# Fitting a minibinder to an ABM domain

A phenylalanine in a loop of the target, an ABM domain-containing protein from Planctomycetota, was the landmark of this site. The first and third helices of a 67-residue minibinder gathered around its ring, while the binder's first strand lay against a neighbouring target helix.

Target sequence: MSVLSVFHIEVHPEQEKAFVADVLATFPIAQKQKGLKGAKAYVPVGEKYKYLLITEWESEKDIKNWMENPDHKKVIAKAGKYVKDHCIKRYSPK

Starting binder: SDDELEVETSPADVRRMLEALRAFGVELDSVRRQLRRARGPRMTLRLSRSIIAAILAVWFAENGFLQ

Here is the predicted structure of the unmutated complex.
Amino acid sequence: MSVLSVFHIEVHPEQEKAFVADVLATFPIAQKQKGLKGAKAYVPVGEKYKYLLITEWESEKDIKNWMENPDHKKVIAKAGKYVKDHCIKRYSPK
Amino acid sequence: SDDELEVETSPADVRRMLEALRAFGVELDSVRRQLRRARGPRMTLRLSRSIIAAILAVWFAENGFLQ
């Protein structure tokens, strides 16, 4: 029943510093996400401005609620001016 | 080194970010050391790409509960 969300982003090189600054300024007070089991992040070997973000969730419903939350969509939309490209896919362990 | 990004921020913002990452079991010793050395209401934070990735992962995960 657990689901992985695999999220690739590419950031505009000229916007990366501003993006990270905005991210630091907009962290919420720490709270657990319903159904979130963990998060890991990677960078491509030999490439810049690209990030691989992996989250694991207890159920597809939990990740779907997270992805479809209007407030989450607003935050992601605000990040859009910094992000050149993105892709997200969901994976089941079986 | 040239692989690091320098970002202007505040000790308060860095502290809040570190608390969020700690809730996910992520410790960023180099960032904590920089925070400890900071003086005043502003600081320059130096971040590797892998540290940026970890920050982004938690930031995206946390923002699903913003209202």
């Amino acid at each position: 029943m657990s689901v992985l969300s695999v999220f690739h982003i590419e950031v505009h090189p000229e916007q990366e510093k501003a993006f990270v600054a905005d991210v630091l300024a907009t962290f919420p007070i720490a709270q657990k996400q319903k159904g979130l089991k963990g998060a890991k992040a990677y960078v491509p070997v030999g490439e810049k401005y690209k990030y691989l973000l992996i989250t694991e969730w207890e159920s597809e419903k939990d990740i779907k609620n997270w992805m479809e939350n209007p407030d989450h969509k607003k935050v992601i939309a605000k990040a859009g001016k910094y992000v050149k490209d993105h892709c997200i896919k969901r994976y089941s362990p079986k | 080194s040239d692989d690091e990004l320098e970002v202007e921020t505040s000790p308060a913002d860095v502290r809040r970010m570190l608390e969020a990452l700690r809730a996910f079991g992520v410790e960023l010793d180099s960032v904590r050391r920089q925070l400890r050395r900071a003086r005043g209401p502003r600081m320059t934070l130096r971040l590797s790409r892998s540290i940026i990735a970890a920050i982004l992962a938690v930031w995206f995960a946390e923002n699903g509960f913003l209202q």

All structures and binding effects here came from computation, not experiment. Each step edited the current lead, meaning the best design so far. Edited residues are always the binder's, and the residues they touch are the target's.

## 1. Positions 58 and 67

The first step changed valine 58 to methionine and glutamine 67 to tyrosine. Val58 had rested on the landmark, target Phe27, and Gln67 had hydrogen-bonded to Asp71. The prediction flagged the pair as possibly neutral for affinity, and the starting design stayed. Met58 kept the ring contact, while Tyr67 exchanged the hydrogen bond for packing against Ile88, apparently an even trade.

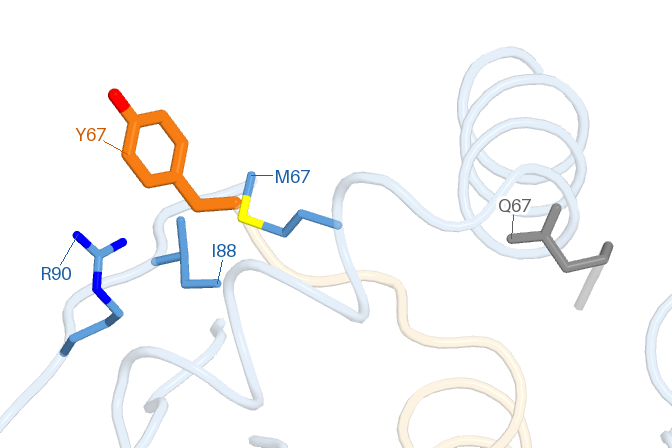
Glutamine 67 (gray, overlaid on the new pose) to tyrosine (orange), with target Met67, Ile88 and Arg90 in blue. Throughout, dashed lines are the polar contacts of just the one model drawn; some don't hold up in repeat predictions, and the text doesn't count them.

## 2. Positions 53 and 60

The edits were alanine 53 to phenylalanine and phenylalanine 60 to methionine, both in the third helix. Ala53 had touched target Ala41 and Tyr51, and Phe60 had met Phe7, Leu53 and Ile76. The modelled complex suggested much looser binding. Phe53 shifted from Ala41 to Val43, and Met60 gained Ile9 but lost Phe7 and Ile76. Crowding and lost aromatic packing may both have contributed.

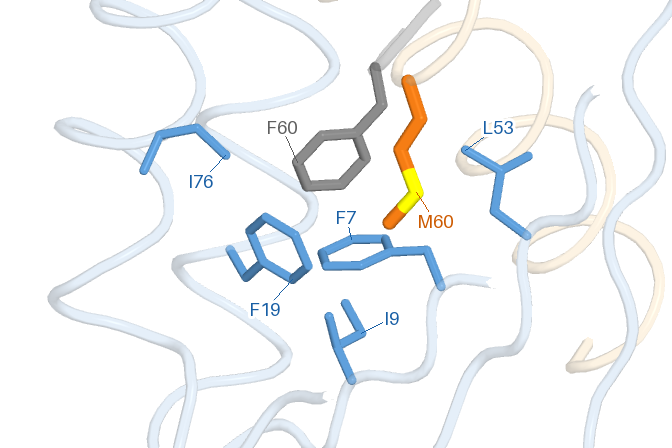
Phenylalanine 60 to methionine, among target Phe7, Ile9, Leu53 and Ile76.

## 3. Positions 6 and 7

In the first strand, this step changed glutamate 6 to alanine and valine 7 to phenylalanine. Glu6 had grazed target Lys17, and Val7 had covered Val20 and Ala21. The result was predicted to be a looser binder. Ala6 made a backbone hydrogen bond to Lys17, and Phe7 spread onto Lys17 and Leu24. Binder Leu5 and Thr9 lost contacts, however, so the ring may have displaced its neighbours.

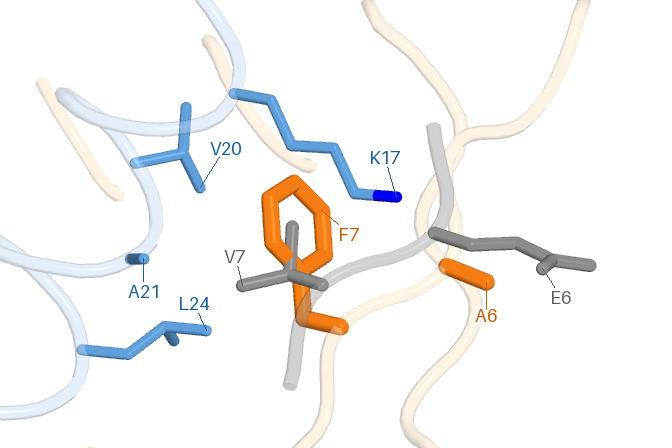
Valine 7 to phenylalanine and glutamate 6 to alanine, beside target Lys17, Val20, Ala21 and Leu24.

## 4. Positions 8 and 24

Next came glutamate 8 to arginine and phenylalanine 24 to glutamine. Glu8 had brushed target Ala21, and Phe24, in the first helix, had leaned on Leu36. Against the current lead, the computed outcome was a wash. Arg8 found no stable partner and Gln24 still reached Leu36, suggesting that this contact did not require a ring.

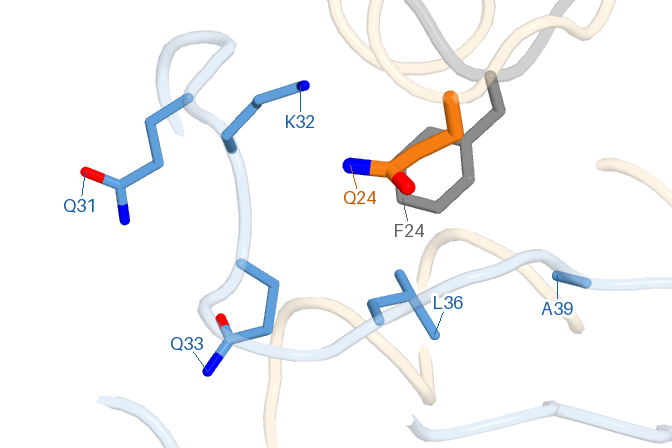
Phenylalanine 24 to glutamine, near target Gln33, Leu36 and Ala39.

## 5. Positions 53 and 66

This step changed alanine 53 to leucine and, in the binder's tail, leucine 66 to tyrosine. Ala53 had adjoined target Ala41 and Tyr51, and Leu66 had touched Pro28. With both applied, binding was expected to weaken greatly. Leu53 left Tyr51 for Tyr42 and Val43, while Tyr66 only skimmed Ile76 and Ile88. As in step 2, position 53 seemed short of room, though neither step isolated it.

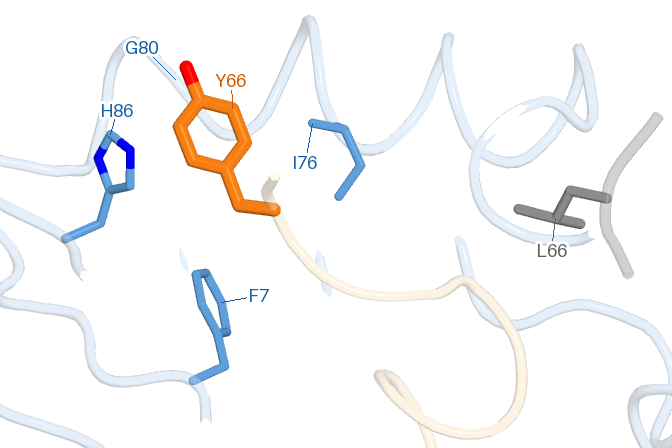
Leucine 66 to tyrosine, with the old binder overlaid on the new pose, near target Phe7 and Ile76.

## 6. Positions 63 and 65

The edits were asparagine 63 to leucine and phenylalanine 65 to asparagine, replacing residues that had touched target Val75 and Gln33, respectively. Predicted affinity showed no real departure from the current lead. Leu63 added Pro28 and a backbone hydrogen bond with His72, and Asn65 held Gln33 through a backbone hydrogen bond. These gains perhaps offset the lost ring.

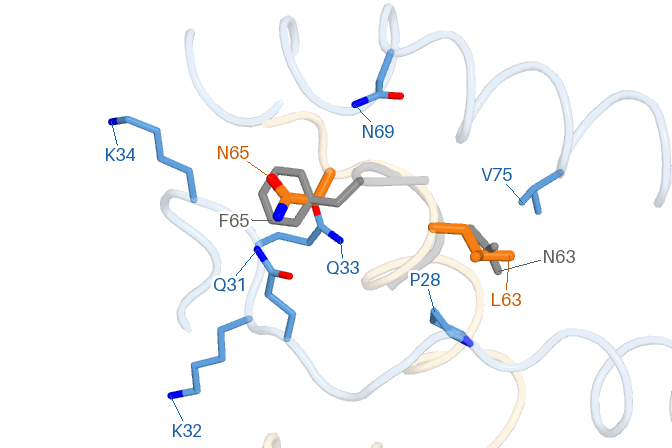
Asparagine 63 to leucine and phenylalanine 65 to asparagine, with target Pro28, Gln33 and Val75.

## 7. Positions 16 and 65

This step changed arginine 16 to serine and phenylalanine 65 to serine. Arg16 had hydrogen-bonded to the target backbone at Ala25 and Phe27 and touched Pro28, while Phe65 had lain against Gln33. The calculation flagged affinity as possibly unchanged. Ser16 had no lasting contact and Ser65 scarcely reached Asp71, so the original interactions appeared dispensable.

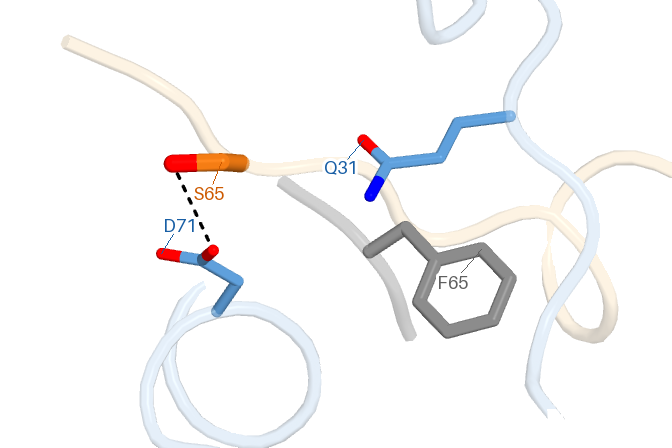
Phenylalanine 65 to serine, with the old binder overlaid on the new pose, near target Gln31 and Asp71.

## 8. Positions 6 and 61

Glutamate 6 to aspartate was paired with alanine 61 to lysine. Glu6 had grazed target Lys17, and Ala61 had made a backbone hydrogen bond to Gln33. The modelled complex pointed to looser binding. Asp6 remained marginal, while Lys61 lay against Trp66. Binder positions 61 and 62 both lost their backbone bonds to Gln33, a plausible cause of the decline.

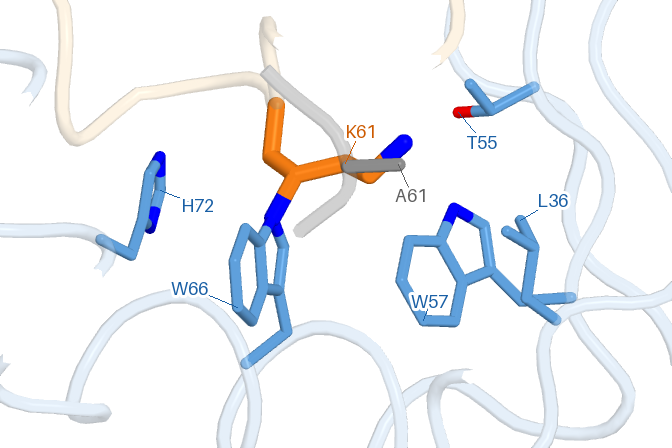
Alanine 61 to lysine, with the old binder overlaid on the new pose, near target Leu36, Trp57 and Trp66.

## 9. Positions 59 and 66

The edits were tryptophan 59 to isoleucine and leucine 66 to isoleucine. Trp59 had bridged target Val23, Phe27 and Val75 and hydrogen-bonded to Thr26, while Leu66 had touched Pro28. By prediction, this likely made a looser binder. Ile59 reached only Phe27 and Pro28, and Ile66 moved to Asp71. A short aliphatic side chain probably could not replace the indole's span or its hydrogen bond.

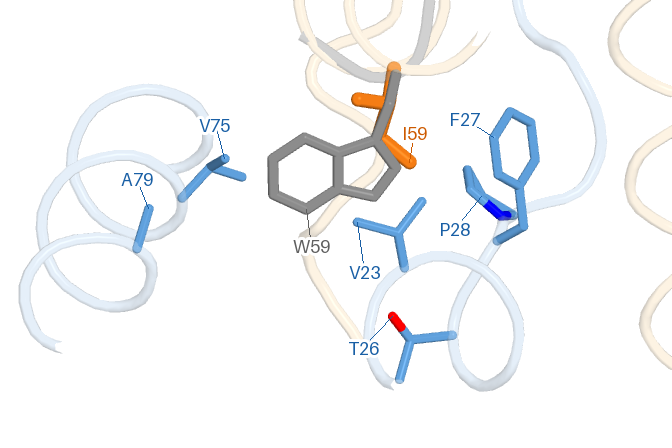
Tryptophan 59 to isoleucine, among target Val23, Thr26, Phe27 and Val75.

## 10. Positions 37 and 57

This step changed arginine 37 to glutamate and alanine 57 to leucine. Arg37, in the second helix, had lacked a stable partner, and Ala57 had hardly reached target Ala39, Lys40, Ala41 and Leu53. The computed binding outcome was a gain, and both edits entered the current lead.

Leu57 now packed against those same strand residues, and binder Phe60 added target Ile9 and Phe19. Because Glu37 stayed off the interface, the likelier explanation was that leucine filled a hydrophobic gap, although the edits were not tested separately.

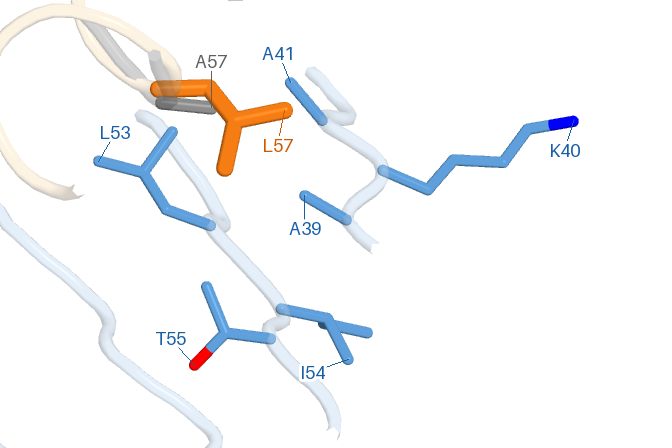
Alanine 57 to leucine, against target Ala39, Lys40, Ala41 and Leu53.

## 11. Positions 57 and 62

Leucine 57 to phenylalanine came with glutamate 62 to lysine. Leu57 had covered the strand patch, while Glu62 had touched target Pro28 and hydrogen-bonded to Gln33 and the Gln31 backbone. Binding was expected to weaken sharply. Phe57 gave up Lys40 and Ala41 for Thr55, and Lys62 retained only Pro28. An ill-fitting ring, the lost hydrogen bonds or both could have been responsible.

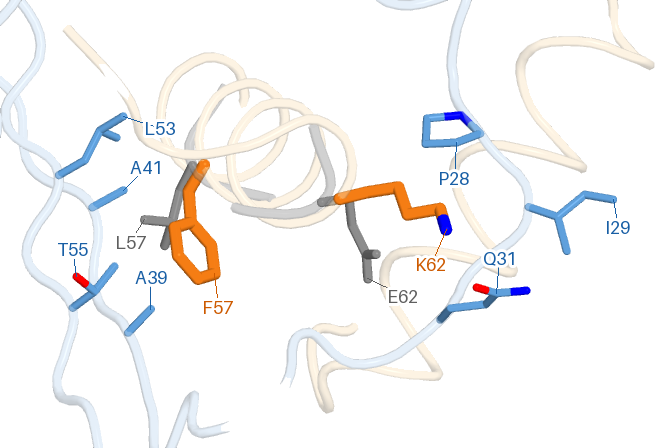
Glutamate 62 to lysine and leucine 57 to phenylalanine, with target Pro28, Gln31, Ala39 and Leu53.

## 12. Positions 57 and 62 again

The edits were leucine 57 to glycine, at the strand patch, and glutamate 62 to glutamine, beside target Gln31 and Gln33. Predicted affinity declined from the current lead. Gln62 preserved the backbone hydrogen bonds but lost the side-chain bond to Gln33. Gly57 left the patch almost bare, and glycine's flexibility may also have unsettled the helix.

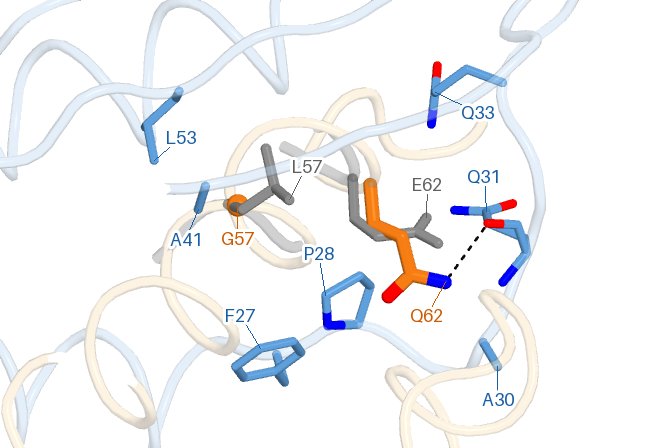
Glutamate 62 to glutamine and leucine 57 to glycine, with target Gln31, Gln33, Ala41 and Leu53.

## 13. Positions 59 and 64

This step changed tryptophan 59 to tyrosine and glycine 64 to tyrosine. Trp59 had contacted target Val23, Thr26, Phe27, Val75 and Ala79, while Gly64 had brushed Trp66, His72 and Ile76. The prediction flagged a possibly neutral pair, and the lead stood. Tyr59 kept most of the packing and the Thr26 hydrogen bond, and Tyr64 met Asn69. One polar aromatic apparently substituted for another.

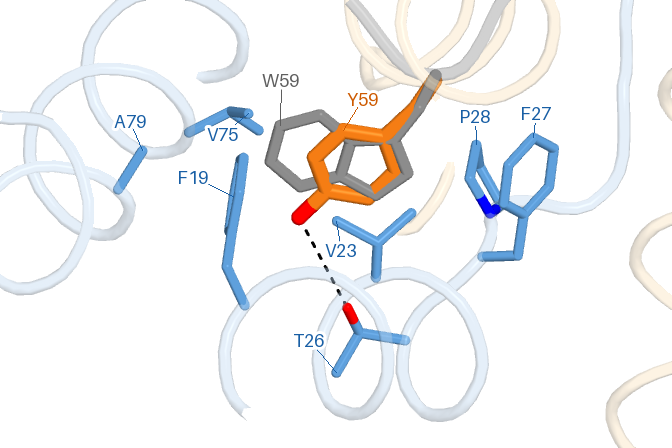
Tryptophan 59 to tyrosine, among target Val23, Thr26, Phe27 and Val75.

## 14. Positions 37 and 62

Glutamate 37 to arginine accompanied glutamate 62 to arginine. Only Glu62 had engaged the target, at Pro28, Gln31 and Gln33. The modelled complex suggested essentially unchanged binding. Arg62 lost Gln33 but kept Pro28 and the Gln31 backbone bond. Positive charge alone therefore seemed unlikely to explain step 11, and the tolerated reversal at 37 supported a role for Leu57 in step 10.

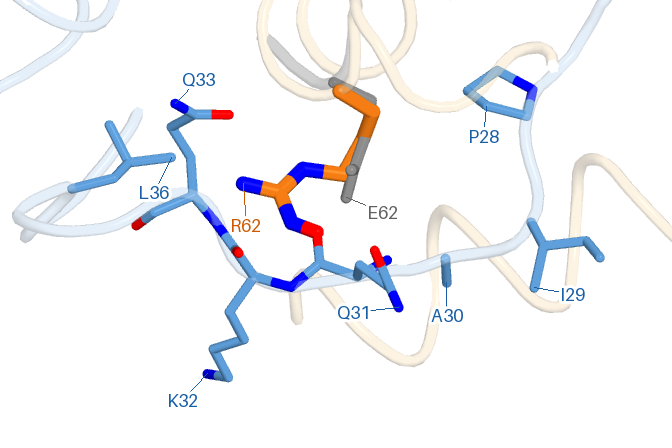
Glutamate 62 to arginine, beside target Pro28, Gln31 and Gln33.

## 15. Positions 49 and 55

The edits were arginine 49 to lysine and isoleucine 55 to tyrosine. Arg49 had touched target Val43 and bonded to the Glu47 backbone, and Ile55 had rested on Phe27. The result was predicted to be a far looser binder. Yet Lys49 formed a salt bridge with Glu16, and Tyr55 added Val20, Val23 and Leu24. These contacts did not explain the loss, though strain from the bulkier ring was possible.

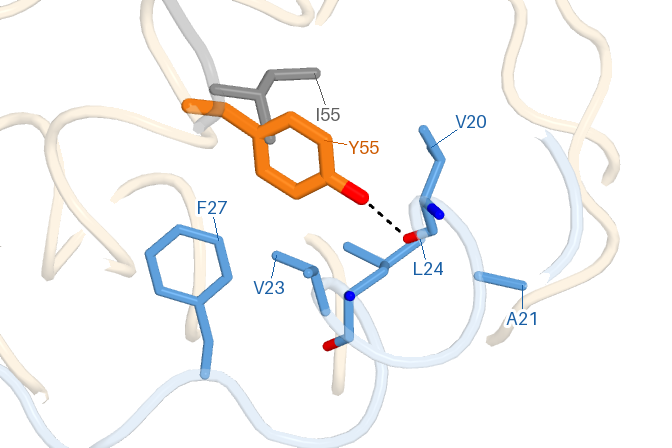
Isoleucine 55 to tyrosine, against target Val20, Val23, Leu24 and Phe27.

## 16. Positions 9 and 59

This step changed threonine 9 to valine and tryptophan 59 to tyrosine. Thr9 had touched target Leu24, and Trp59 had stretched from Val23 and Thr26 to Val75. Binding was expected to persist about unchanged. Val9 kept Leu24, while Tyr59 stayed on Val23 and Phe27 but hydrogen-bonded to Lys78. The ring perhaps mattered more than its polar partner.

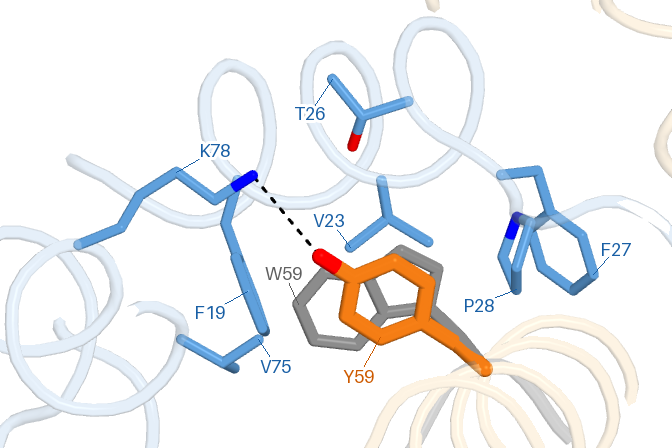
Tryptophan 59 to tyrosine, with target Val23, Phe27 and Lys78.

## 17. Positions 21 and 57

Leucine 21 to tryptophan was paired with leucine 57 to isoleucine. Leu21 had met target Phe27, and Leu57 had filled the strand patch. The computed outcome was a large loss. Trp21 made no lasting contact, Ile57 traded Lys40 for Thr55, and binder Phe60 lost Ile9 and Phe19. Either the indole's bulk or isoleucine's branching near the backbone may have disturbed the fit.

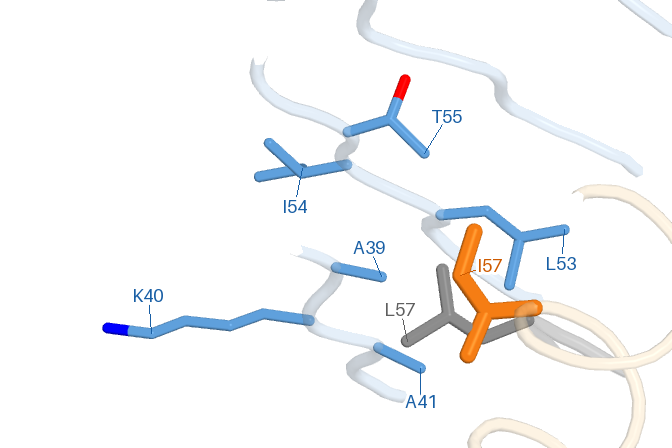
Leucine 57 to isoleucine, against target Ala39, Lys40, Leu53 and Thr55.

## 18. Positions 54 and 66

The edits were alanine 54 to glutamate and leucine 66 to phenylalanine. In the current lead, these residues had only grazed target Ala41 and Ile76, respectively. Predicted affinity improved, and both edits were kept.

Glu54 remained peripheral, whereas Phe66 settled against Phe7, Thr55 and Trp57 and made a backbone hydrogen bond to Arg90. Aromatic packing plausibly anchored the tail, though Phe66 was never tested alone. The similar Tyr66 had missed this seat in step 5, possibly because of its different sequence background.

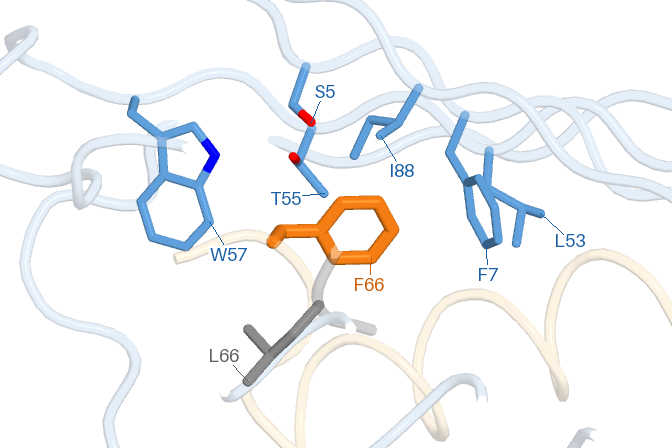
Leucine 66 to phenylalanine, with the old binder overlaid on the new pose, near target Phe7, Thr55 and Trp57.

## What the target wanted

The best design came from step 18 and carried Glu37, Glu54, Leu57 and Phe66. It was predicted to be far better than the start, with a confidently modelled interface.

Final binder: SDDELEVETSPADVRRMLEALRAFGVELDSVRRQLREARGPRMTLRLSRSIIAEILLVWFAENGFFQ

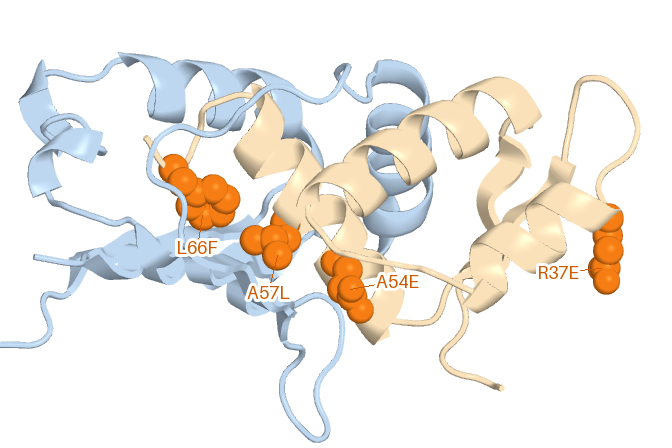
The final complex, with the target pale blue, the binder pale orange and side chains that differ from the start as orange spheres.

The predictions favored a largely hydrophobic interface carried by the binder's third helix. It offered a small residue at 53 against target Tyr51, leucine at 57 over Ala39, Ala41 and Leu53, tryptophan or tyrosine at 59 beside Val23 and Phe27, and phenylalanine at 60 against Phe7 and Ile9. Glutamate or arginine at binder position 62 held the target's Gln31 backbone, and phenylalanine at 66 reached its Phe7 and Trp57.

The predictions disfavored designs with added bulk at binder positions 7, 21, 53, 55 or 61, isoleucine at 59, or glycine, isoleucine or phenylalanine at 57. Since edits came in pairs, each preference remains an inference. Overall, the predictions favored larger hydrophobic side chains at 57 and 66, where the binder had fallen short of the target's strands, and restraint where it already fitted closely.